Q: The target is the bacterial large ribosomal subunit protein uL22.

Target sequence: MEATAKATHVRIAPRKVQIVLDLIRNKPCDEALAILKYTPKAACEPLEKLLKSAMANAENKDMDTSSLFVSECKVDQGPTLKRIRPRAQGRAYRINKKTSHITLVVKEAE

Starting binder: PPKPVGELTEAERQRLVSLVRKLVRAVKNGESKANVDYYKKLTEEAAELIADEDARFDFIVEYISIFLNQ

Structure prediction before any mutation:
């Protein structure tokens, strides 16, 4: 039995997300939350919220929340956000920000 | 002023690594939320010496990974 949570259009570059996902893959959910909570960057905050959502989904399915671990985690590239910044000379320019689509799956440990 | 990660002195590098180690130990030892937040704040402040945000992130995560696997 497993529980899933997804986040779309997260304004964090997929490369940064992948690095953090590698830290938490196959970790017990309590350990993964500690890693995310204590990594000192705002980039980890959406991942912490997403993991908490996956754990809440597992609780709603009556899974044993004390035995949950991160069984699968992936990031896909989302749309690049294009922003227009005015310049002092009156000419606008674009700034591209990458986004991510993130999936976390938790399972009960054996 | 912030500088490239390759220009950190050995003392600056060792201070940042030591803060990351203390943060990881505080979590592993179940220290109070106030102590953990203190080391997190100190680590974030020390990491601002690294000018590039990606390099800053990579540095901290590398050492978190090292100390978690000890």

A: All structures and binding outcomes here are computed predictions, not measurements.

Q: What happens with the binder edits V27→K/F57→I?

A: V27 touches target Y38, and F57 lies against target K16, I19, V20 and K41. Predicted affinity decreases, and no reliable bound arrangement emerges. Isoleucine may cover less surface than the ring, or lysine's charge may suit the contact poorly.

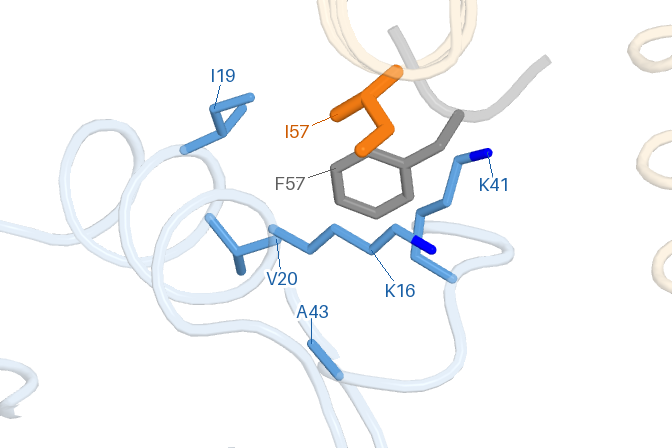
Binder F57→I near target K16, I19, V20 and K41, with the old side chain gray, the new one orange and target residues blue. Only one of the repeated predictions is pictured each time, with dashes for its possible hydrogen bonds; the text counts only contacts that most of the models share.

Q: And K40→Q/D54→I?

A: K40 hydrogen-bonds to the backbone of target K37 and touches target P40, while D54 forms salt bridges with target R15 and K16. The mutant is predicted to weaken binding. Its placement is uncertain, but isoleucine cannot form those salt bridges, which may account for the loss.

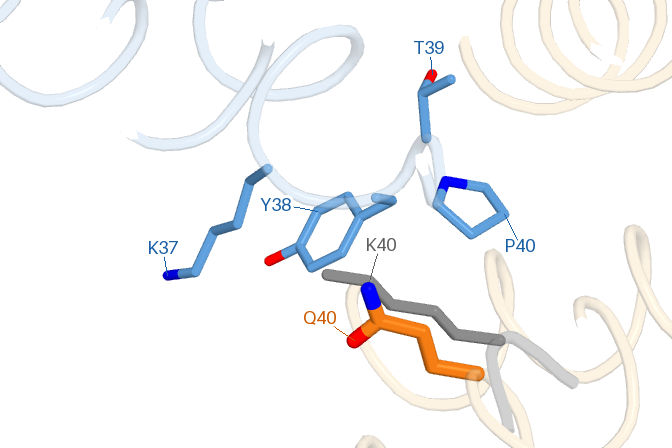
Binder K40→Q beside target K37, Y38, T39 and P40.

Q: How does V36→Y/F57→Y fare?

A: V36 rests on target Y38, and F57 covers the patch around target I19 and V20. This is a predicted loss, with no dependable contacts to inspect. Tyrosine may be too bulky at 36, or its hydroxyl costly to bury at 57.

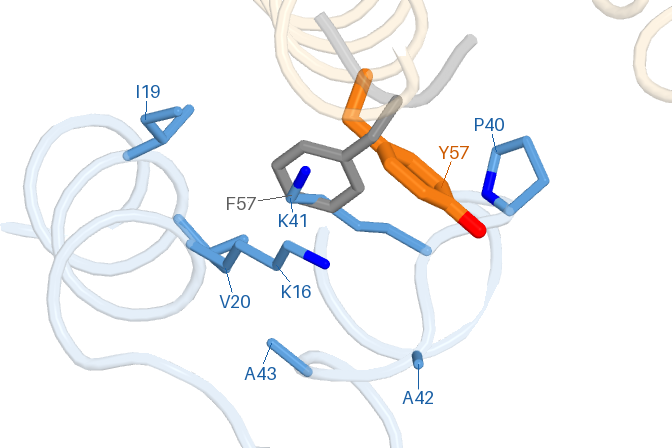
Binder F57→Y among target K16, I19, V20 and K41.

Q: What about E53→Y/R56→W?

A: E53 has no lasting contact, and R56 lies against target K41 despite their like charges. Predicted affinity falls, and the binder's position is unresolved. Any relief from repulsion may be outweighed by adding two bulky aromatics and removing an acid near a basic surface.

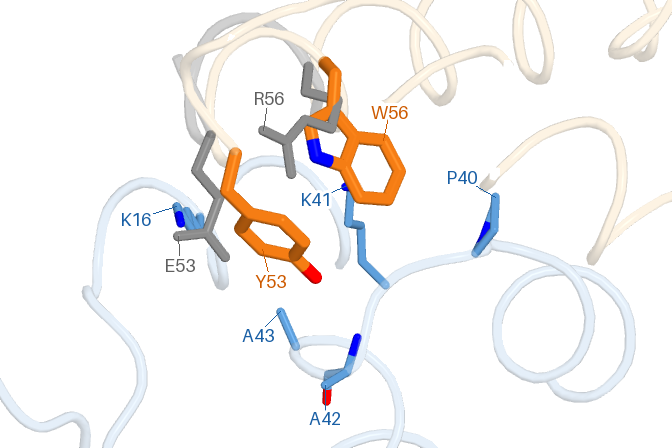
Binder E53→Y/R56→W overlaid on the template's pose, near target K16, P40 and K41.

Q: What does D54→N/I60→A/S65→M do?

A: D54 pairs with target R15 and K16, I60 touches target P40, and S65 grazes target L23. Predicted affinity decreases. Without a trustworthy complex, lost charge at 54 and reduced nonpolar contact at 60 are only plausible causes.

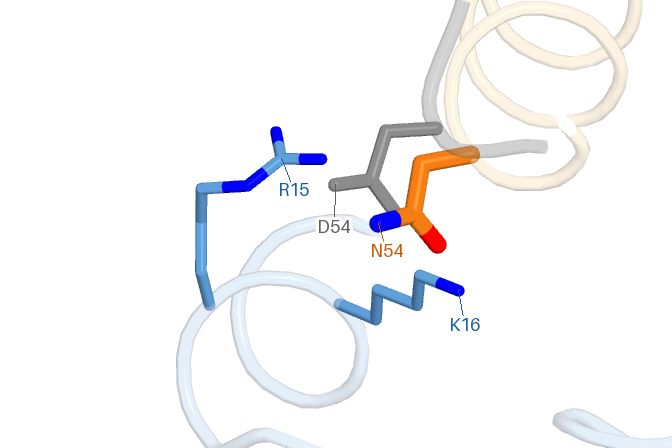
Binder D54→N overlaid on the template's pose, beside target R15 and K16.

Q: And L23→M/E44→R/R56→H?

A: Binder L23, E44 and R56 touch target Y38, P40 and K41, respectively. The edits are predicted to weaken binding. The mutant has no settled placement, so contacts do not explain the result.

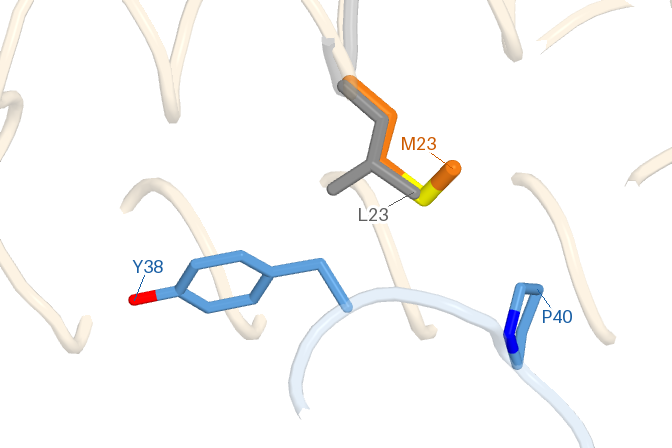
Binder L23→M overlaid on the template's pose, near target Y38 and P40.

Q: What comes of L23→D/K40→L?

A: Binder L23 meets target Y38, while K40 reaches target P40 and the backbone of target K37. The result is a predicted loss, so the starting binder remains the template. The new geometry is unclear, but aspartate is probably a poor replacement for leucine against an aromatic ring.

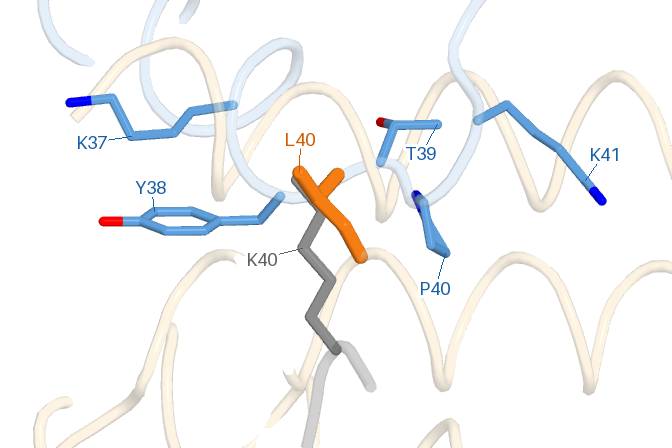
Binder K40→L overlaid on the template's pose, near target K37, Y38 and P40.

Q: How about V27→I/N35→A/E62→K?

A: V27 touches target Y38, while N35 and E62 have no steady partners on the target. Predicted affinity rises sharply, and this mutant becomes the template.

I27 now reaches target A34 and I35 as well as Y38. Binder A35 also meets target Y38, while K62 makes no lasting contact. The binder shifts, bringing its Y39 onto target Y38 and giving up the contacts of its K40 and E44. A fuller nonpolar enclosure of that target ring likely helps, though no single edit can take the credit.

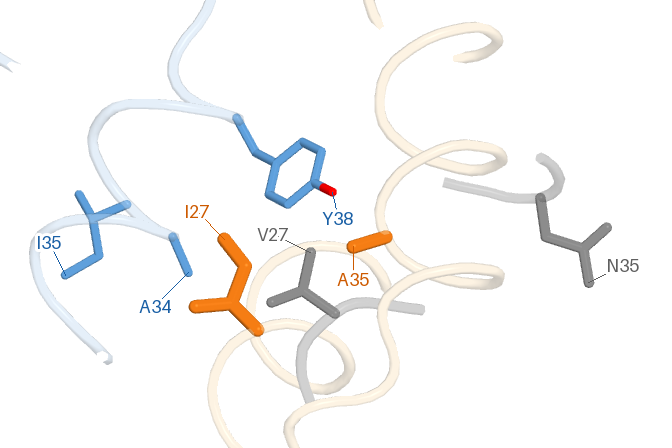
Binder V27→I/N35→A beside target A34, I35 and Y38.

Q: What happens with I27→R/V61→I/L68→Y?

A: I27 touches target A34, I35 and Y38; V61 touches target I19 and L23; and L68 touches target L23 and I35. Predicted affinity falls steeply, and the complex is poorly defined. All three side chains grow, possibly crowding these largely nonpolar contacts, and arginine adds a charge that is hard to bury.

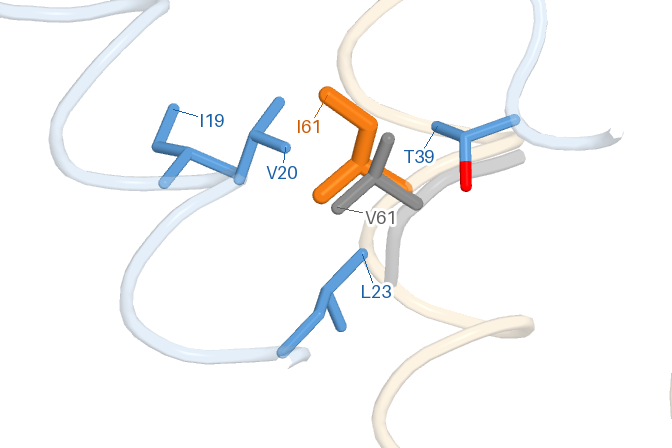
Binder V61→I overlaid on the template's pose, near target I19, V20, L23 and T39.

Q: And V36→A/I64→L?

A: V36 sits against target Y38, and I64 against target L23 and T39. The pair is predicted to strengthen binding and is carried forward. Both new residues keep those partners, and binder N69 gains a hydrogen bond to target K27. A smaller side chain at 36 or different branching at 64 may let the helices settle better.

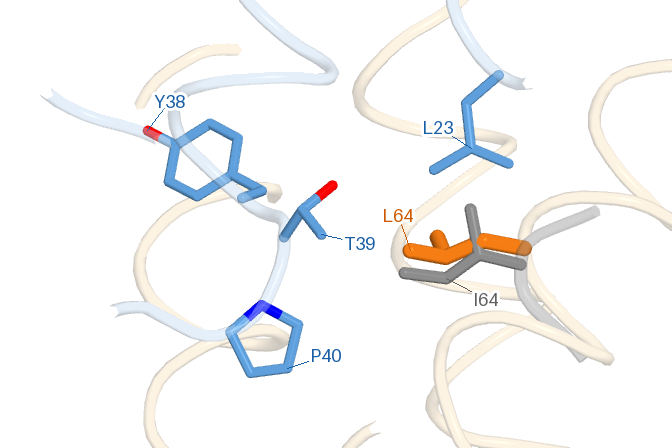
Binder I64→L among target L23, Y38, T39 and P40.

Q: What does L64→H/S65→F do?

A: L64 contacts target L23 and T39, while S65 only brushes target L23. This brings a large predicted loss. The binder cannot be placed reliably, but two neighboring rigid rings may be more than this space accommodates.

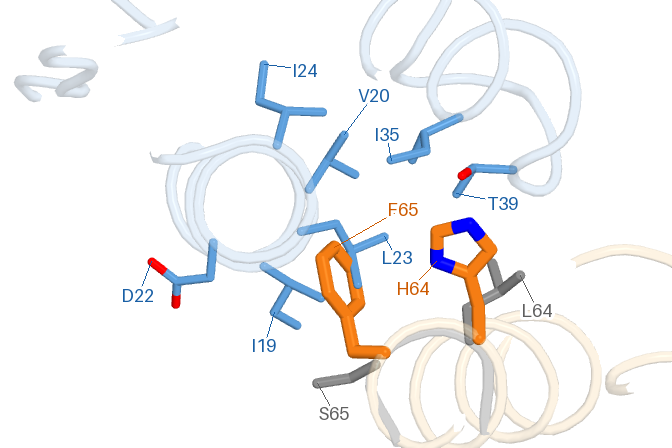
Binder L64→H/S65→F overlaid on the template's pose, near target I19, L23, I35 and T39.

Q: How does I27→T/Y39→I/S65→V fare?

A: I27 spans target A34, I35 and Y38, Y39 leans on target Y38, and S65 skims target L23. Predicted affinity decreases greatly, leaving no credible bound arrangement. A smaller, polar residue at 27 and the missing ring at 39 may undo the enclosure of target Y38.

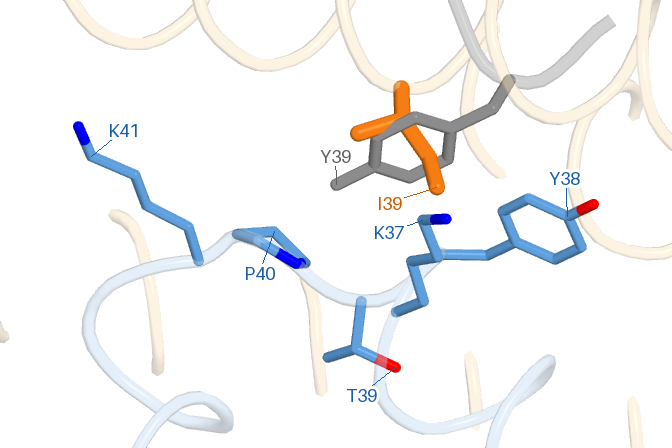
Binder Y39→I beside target Y38, T39 and P40.

Q: What about A36→S/L68→H?

A: A36 touches target Y38, and L68 touches target I35. Predicted affinity falls. H68 still meets target I35, but S36 hardly reaches target Y38. Binder I27 also loses target A34 and I35, and binder L64 loses target L23. Added polarity seems to loosen packing beyond the edited sites.

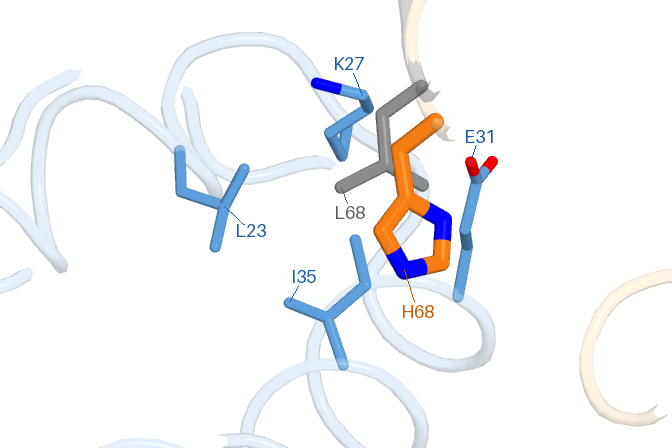
Binder L68→H near target L23, K27, E31 and I35.

Q: And A36→W/D54→W/L68→Y?

A: A36 and L68 rest on target Y38 and I35, respectively, and D54 forms a salt bridge with target K16. The mutant is predicted to weaken binding greatly. Its contacts are uncertain, but tryptophan probably overfills position 36 and cannot supply the charge at 54.

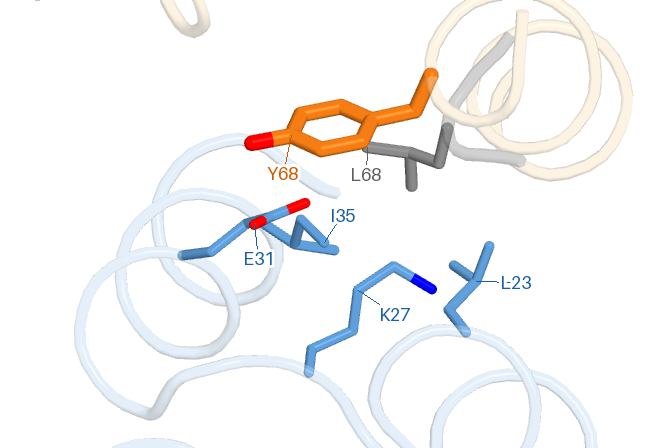
Binder L68→Y near target L23, K27, E31 and I35.

Q: What comes of L64→Q/S65→G?

A: L64 lies against target L23 and T39, and S65 makes only glancing contact with target L23. This is a predicted gain, and the mutant becomes the template. Q64 keeps the contact with target L23 and trades packing against target T39 for a hydrogen bond to the backbone of target Y38. G65 still just grazes target L23. Glutamine may fit because its flexible stem packs while its amide finds a polar partner, although glycine's share cannot be separated.

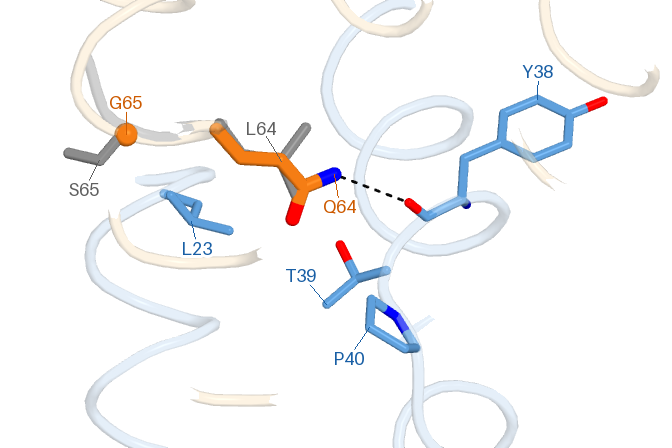
Binder L64→Q/S65→G beside target L23, Y38, T39 and P40.

Q: How about Y39→V/D54→Q/L68→M?

A: In this template, Y39 touches target Y38, T39 and P40 and hydrogen-bonds to the backbone of target T39. D54 pairs with target K16 and K41, and L68 meets target L23 and I35. Predicted affinity falls sharply, and no dependable complex emerges. Valine lacks tyrosine's reach and hydroxyl, and glutamine lacks aspartate's charge, so either could contribute.

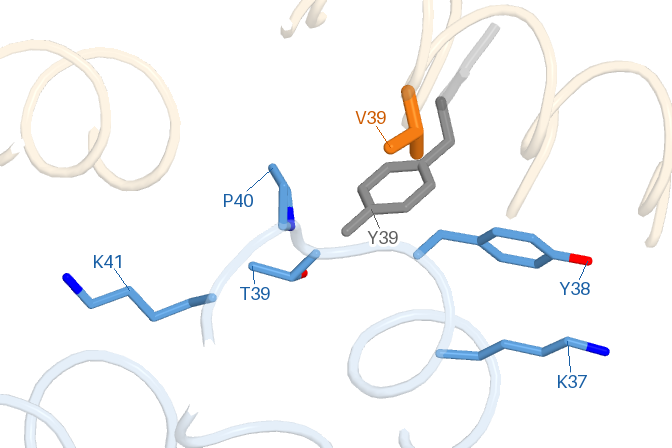
Binder Y39→V beside target Y38, T39 and P40.

Q: Which design is best overall?

A: It is the template carrying V27→I/N35→A/V36→A/E62→K/I64→Q/S65→G, a large predicted gain over the start, with a confidently modelled interface.

Final binder: PPKPVGELTEAERQRLVSLVRKLVRAIKNGESKAAADYYKKLTEEAAELIADEDARFDFIVKYQGIFLNQ

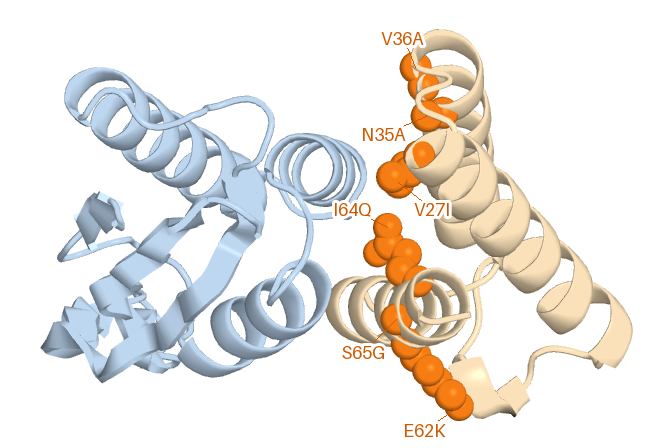
The whole final complex, with the target pale blue, the binder pale orange and side chains that differ from the start as orange spheres.

Q: What does this target want from a binder?

A: The predictions favor enclosing target Y38 with the binder's first two helices: aliphatic L23 and I27, small A35 and A36, and aromatic Y39, which also hydrogen-bonds to the target backbone.

Along the third helix, they favor nonpolar F57, I60, V61 and L68 over the surface formed by target I19, V20, L23, I35 and P40. Binder position 64 accepts an aliphatic residue or a glutamine that reaches the target backbone, with a small neighbor at 65. Acids complement the target's basic residues: binder E53 pairs with target K41, D54 with target K16 and K41, and D58 with target R15.

On the binder, the predictions disfavor charged or polar residues at 27, large rings or serine at 36, larger side chains at 65, removing the charge at 54, and replacing Y39, F57 or L68. Every mutant combines edits, so these preferences for individual positions remain inferences.